The target is 7,8-dihydroneopterin aldolase from Lentisphaerota bacterium.

Target sequence: MDKIFIRDLTVMTVVGTLSHERLAPRPLILNVVMECPLQAAGVSDDLFKSVNYQEAAELLLELGRKSSFLLIEAFAENSAQLLLERFPLLESVTITVDKPRAIGSATAVAVEITRCRQN

Starting nanobody, numbered sequentially along the chain: QVQLQESGGGLVQAGGSLRLSCAASERTFGILTDGWFRQGPGKEREFAAAIRSIGGSTYYADSVKGRFTISRDNDKNTVYLQMNSLKPDDTAVYYCAAARGIYYNGVGRPERYNYWGQGTQVTVSS

Structure prediction before any mutation:
Amino acid sequence: MDKIFIRDLTVMTVVGTLSHERLAPRPLILNVVMECPLQAAGVSDDLFKSVNYQEAAELLLELGRKSSFLLIEAFAENSAQLLLERFPLLESVTITVDKPRAIGSATAVAVEITRCRQN
Amino acid sequence: QVQLQESGGGLVQAGGSLRLSCAASERTFGILTDGWFRQGPGKEREFAAAIRSIGGSTYYADSVKGRFTISRDNDKNTVYLQMNSLKPDDTAVYYCAAARGIYYNGVGRPERYNYWGQGTQVTVSS
Repeated sequence: MDKIFIRDLTVMTVVGTLSHERLAPRPLILNVVMECPLQAAGVSDDLFKSVNYQEAAELLLELGRKSSFLLIEAFAENSAQLLLERFPLLESVTITVDKPRAIGSATAVAVEITRCRQN
Repeated sequence: QVQLQESGGGLVQAGGSLRLSCAASERTFGILTDGWFRQGPGKEREFAAAIRSIGGSTYYADSVKGRFTISRDNDKNTVYLQMNSLKPDDTAVYYCAAARGIYYNGVGRPERYNYWGQGTQVTVSS
């Protein structure tokens, strides 16, 4: 399946269960894989036949600003649901969410989920 | 904890209009979806309308599309349902609801909503 990537998107959001985490946004690093057919867009040079990746990124940034999830799993889940809702052409989406320095001896703790469109 | 309170219900003649309001008792930071559901006599609760805070998308049940309009006033922490061209079949208890999540195929599913108001009666006479 053809893919569109958004790599290393920094999203500022309130996330985590610890009391200091509830007080201010922190960065999450997102990697997004959007699976959809791209040939029609490529042949026609028509954005309406593809996924507008700038719009996708802007929706994820807005999710960060307007949410305060306890778990990065919840952030990942809602990121996937938002993209599937907005972009009917998407057949599936894979979201990787990195929480940098969530454990002091690790670069990041991360989750990765894949969600497919269901009818 | 968010507490929701509906107002604006009442008795109205067929063809008339009402505007329902849903006020939240405290800040709504982290609420991603606001919705209206209704339950008519002897019927199950059904979806009427919803609005997403992200992207501003609105959704309507087929039975109300074109007659009902959902909107949100973020400054007043209030969601509205404007109901025009009311029919006797619109008679129901109307509930506002709020969700902290998105589910792309679940905007009309009551189990996806975390908070519920107590309901306001709308009666449309013929």

All structures and effects on binding described here are computed predictions, not measurements.

## G30L and G55R

The binder's G30, in CDR1, makes a backbone-to-backbone hydrogen bond with target K66, and the backbone of G55, in CDR2, bonds to target E62. With G30L and G55R, predicted affinity falls sharply. No reliable complex emerges. Glycine fits where larger residues cannot, so crowding is plausible, but either mutation could be responsible.

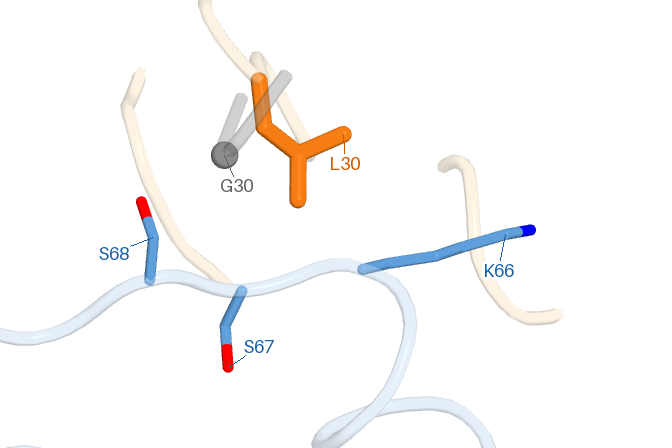
G30L laid onto the earlier pose beside target K66, S67 and S68, with the old side chain gray, the new one orange and target residues blue. These views use one predicted model apiece and draw its polar contacts as dashes; the text follows the consensus of the predictions, so the two can differ.

## I54F

In CDR2, I54 rests against the target's helical residues L59, E62, L63, K66 and L82. I54F is worth a look because it severely impairs predicted binding. Phenylalanine reaches the same residues, but neighboring G55 loses its hydrogen bond to E62. The larger ring probably displaces the loop.

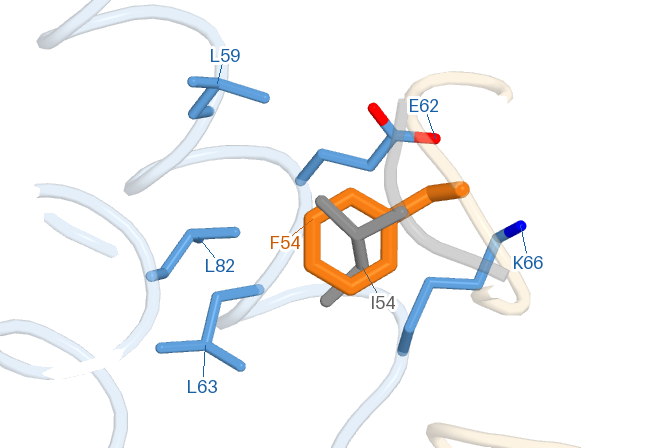
I54F with target L59, E62, L63, K66 and L82.

## F29S

The CDR1 residue F29 lies against target K66, S67 and S68. The complex bearing F29S is likely about as tight as with the best design so far, still the starting nanobody. Serine only grazes K66, which suggests that the ring's packing adds little. The mutation is not kept.

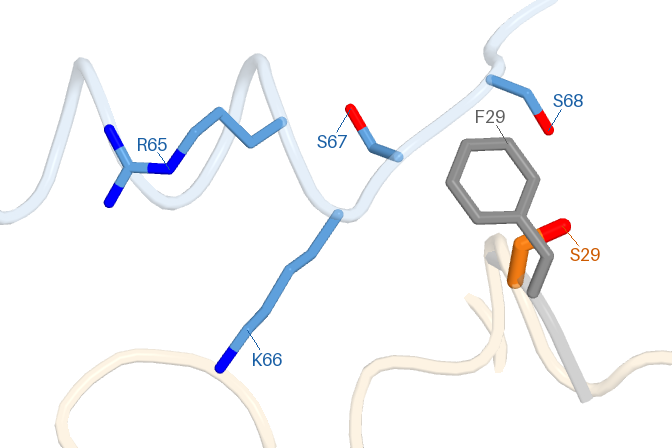
F29S with target R65, K66, S67 and S68.

## G30T

G30T on its own replaces the CDR1 glycine that bonds to the backbone of target K66. The prediction is a better binder, and this becomes the best design so far. T30 packs against S67 and hydrogen-bonds to both the side chain and backbone of S68, while F29 loses its packing. A small hydroxyl-bearing residue seems to suit this polar stretch, so glycine is not required here.

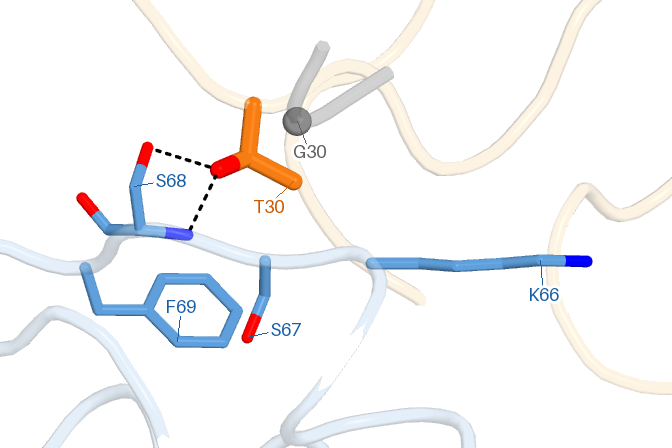
G30T with target K66, S67, S68 and F69.

## I102F and Y104E

Both mutations are in CDR3. I102 bonds through its backbone to target N78 and packs against Q81 and L82. Y104 bonds through its backbone to Q81, lies against L84, E85 and R117, and hydrogen-bonds to the backbone of Q118. Set against the best design so far, the I102F and Y104E mutant is far inferior in predicted binding. It has no dependable pose. Glutamate near E85 could be repelled, and phenylalanine could crowd the helix, but the effects cannot be separated.

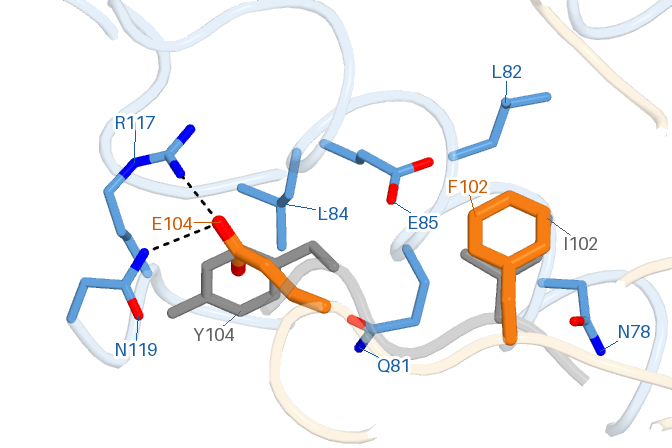
Y104E and I102F with target N78, Q81, L82, L84, E85 and R117.

## S53Y and G101A

In CDR2, the backbone of S53 bonds to target K66, while G101 in CDR3 only brushes target N78. With S53Y and G101A, predicted affinity increases, and both join G30T in the best design so far. Y53 now packs against K66 in place of the hydrogen bond, A101 still only brushes N78, and the binder's L32 leaves L63. An aromatic ring can lie well along lysine's hydrocarbon stem, which may explain the gain, though neither mutation is tested alone.

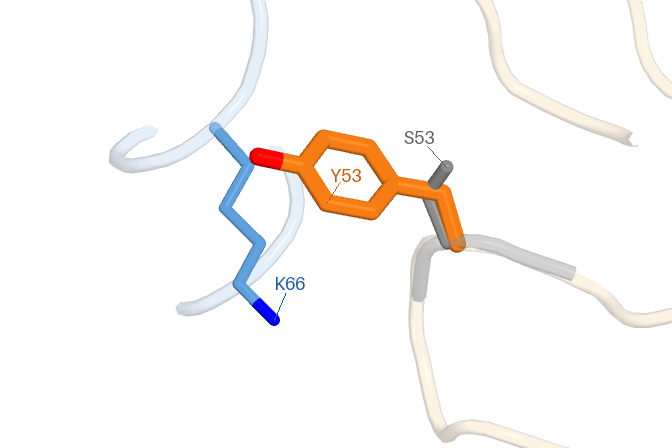
S53Y with target K66.

## L32F and I102L

The CDR1 residue L32 now packs against target F69 and N78, and I102 sits on N78, Q81 and L82. Together, L32F and I102L greatly weaken modelled binding. F32 touches L63, S67 and F69 but no longer N78, while L102 retains isoleucine's contacts. A poorer fit at either position is possible, but the contacts do not explain so large a drop.

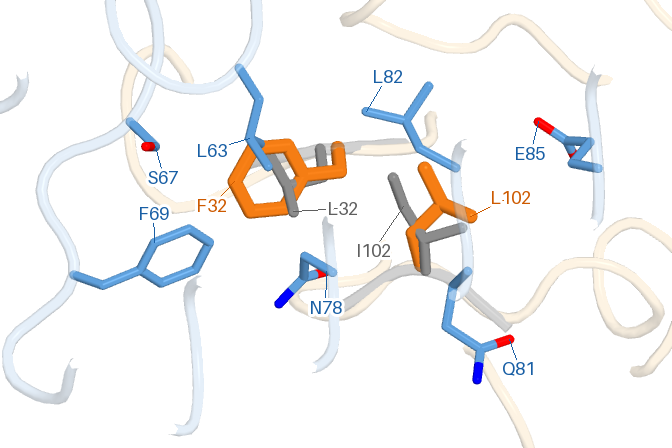
I102L and L32F with target L63, S67, F69, N78, Q81 and L82.

## Y104T

The binder's Y104 stretches from target Q81, L84 and E85 on the helix to R117 and Q118 in a loop. The complex bearing Y104T is likely much looser than with the best design so far. Threonine keeps the backbone bond to Q81 and adds another hydrogen bond there, but loses the packing and the link to Q118. A local polar contact apparently cannot replace the ring's reach.

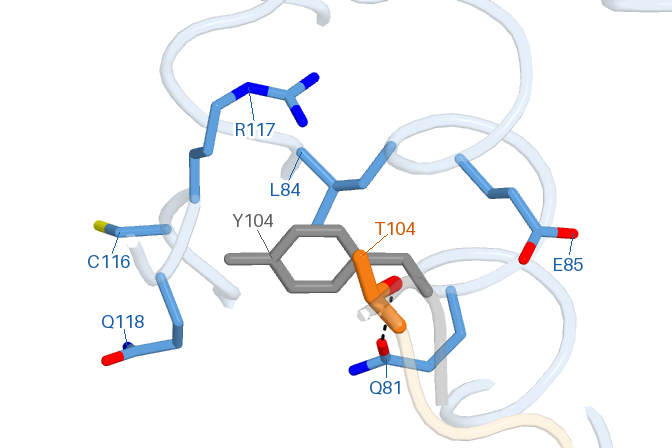
Y104T with target Q81, L84, E85, R117 and Q118.

## G55A and Y104G

G55A adds a methyl group where the CDR2 backbone bonds to target E62, and Y104G removes the ring that spans target Q81 to Q118. The verdict is probably a far worse binder. The mutant finds no convincing placement. Given Y104T, losing the ring may be enough, so the effect of G55A remains unknown.

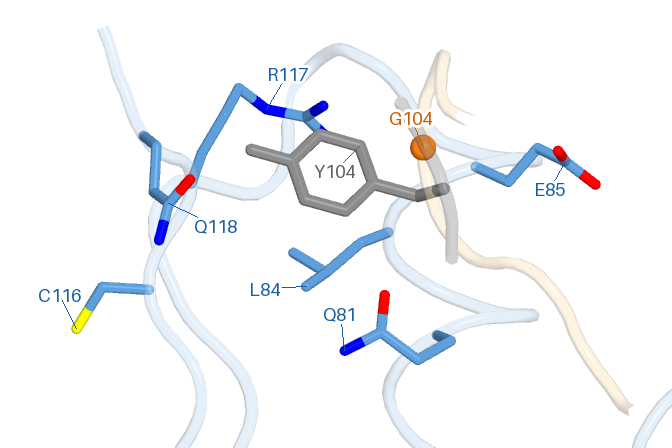
Y104G laid onto the earlier pose, with target Q81, L84, E85, R117 and Q118.

## R52P

In CDR2, R52 packs against target E85 and forms a salt bridge with it. Compared with the best design so far, R52P shows far inferior predicted binding. Proline makes no lasting target contact, and I102 loses its packing on Q81, although F29 regains S68. The missing charge pair is a likely cause, and proline's constrained backbone may also distort the loop.

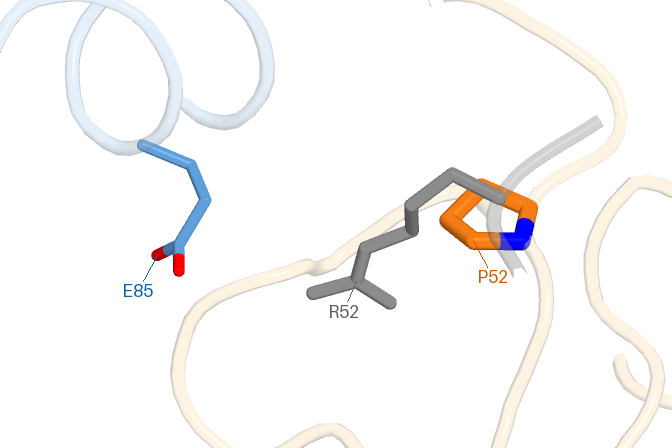
R52P with target E85.

## I54D and A101Y

The binder's I54 lies against target E62, L63, K66 and L82, while A101 makes only slight contact with target N78. With I54D and A101Y, expected affinity drops steeply. No trustworthy pose is found. Aspartate would put a negative charge among leucines and beside E62, and tyrosine may be too large at position 101. Either could account for the result.

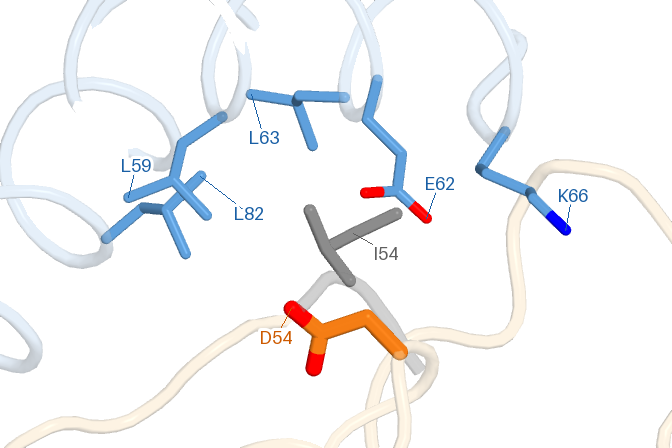
I54D with target L59, E62, L63, K66 and L82.

## L32N and R100N

L32 packs against target F69 and N78, and R100 in CDR3 just skims F69. The pair L32N and R100N is worth a look because it strongly impairs computed binding. N32 only grazes N78 and N100 has no persistent contact, while F29 picks up S68. Losing hydrophobic contact with F69 is a reasonable explanation, though removing the arginine may matter too.

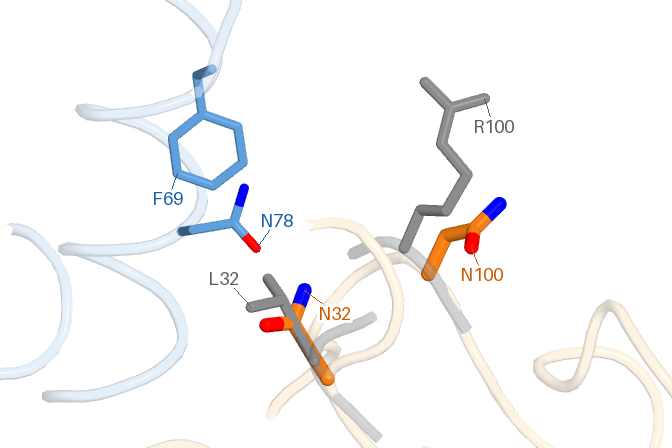
L32N and R100N with target F69 and N78.

## Y104I

Y104I puts a branched hydrocarbon in place of the CDR3 tyrosine that contacts target Q81, L84, E85, R117 and Q118. The resulting complex is likely far looser than with the best design so far. Isoleucine keeps the backbone bond to Q81 and packs against L84 and E85 but, like threonine, misses R117 and Q118. Hydrophobicity alone seems insufficient without tyrosine's length and hydroxyl group.

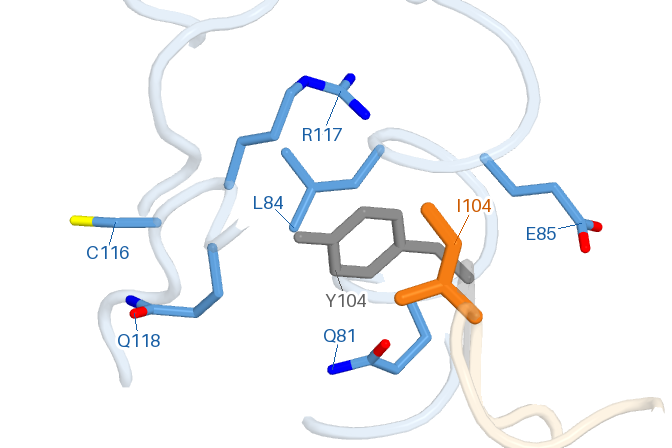
Y104I with target Q81, L84, E85, R117 and Q118.

## L32Q and I102Y

L32Q changes the leucine against target F69 and N78, and I102Y the isoleucine against target Q81 and L82. This mutant is probably a much worse binder. Its position on the target is uncertain. A polar residue at 32 and a ring at 102 have each appeared in another poorly performing pair, but neither is isolated.

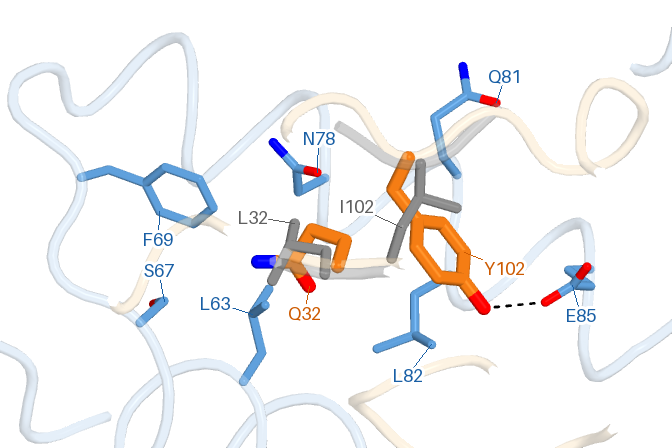
I102Y and L32Q with target F69, N78, Q81 and L82.

## I102Q and Y103N

In CDR3, I102 contacts target N78, Q81 and L82, while Y103 lightly touches target Q81 and E85. Set against the best design so far, the I102Q and Y103N mutant is predicted to bind far more weakly. Q102 preserves isoleucine's contacts and adds a hydrogen bond to E85, and N103 just brushes Q81. The contacts do not explain the loss, though placing a polar amide against L82 may be costly.

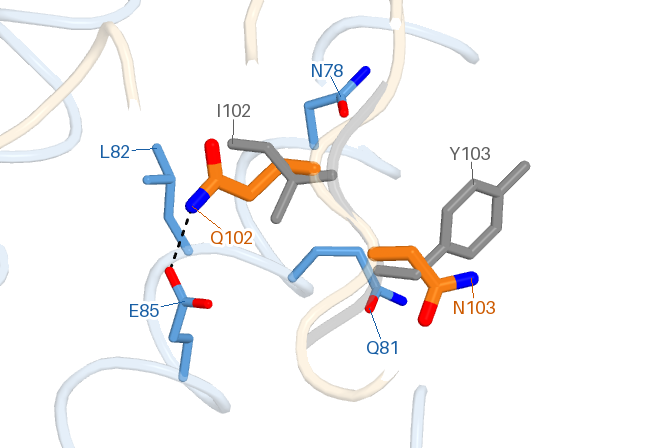
I102Q and Y103N with target N78, Q81, L82 and E85.

## The resulting design

The best design overall carries G30T, S53Y and G101A. It has a confidently modelled interface and is predicted to bind far better than the starting nanobody.

Final sequence: QVQLQESGGGLVQAGGSLRLSCAASERTFTILTDGWFRQGPGKEREFAAAIRYIGGSTYYADSVKGRFTISRDNDKNTVYLQMNSLKPDDTAVYYCAAARAIYYNGVGRPERYNYWGQGTQVTVSS

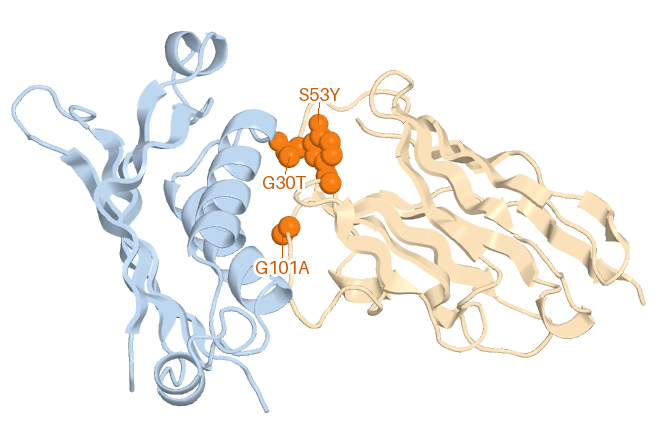
The whole final complex, with the target pale blue, the binder pale orange and side chains that differ from the start as orange spheres.

## What this target wants from a binder

The predictions favor a binder that covers the target's helical surface with CDR2 and CDR3. The clearest preferences come from single mutations: tyrosine at binder position 104 to reach from Q81 to R117 and Q118, arginine at 52 to pair with E85, and isoleucine rather than phenylalanine at 54, against L63 and L82. The binder's Y59 also hydrogen-bonds to E85 but is never varied.

Threonine is favored over glycine at 30, although its contacts with S67 and S68 are not prominent in the final model. Tyrosine at 53, against K66, and alanine at 101 are favored as a pair. The ring at 29 appears dispensable.

Leucine at 32 against F69, glycine at 55 beside E62 and isoleucine at 102 against Q81 and L82 are the safer choices, though their replacements are tested only in pairs. The predictions argue against shortening residue 104, putting proline at 52 or enlarging 54, and more tentatively against polar or charged side chains in place of the hydrophobic residues at 32, 54 and 102.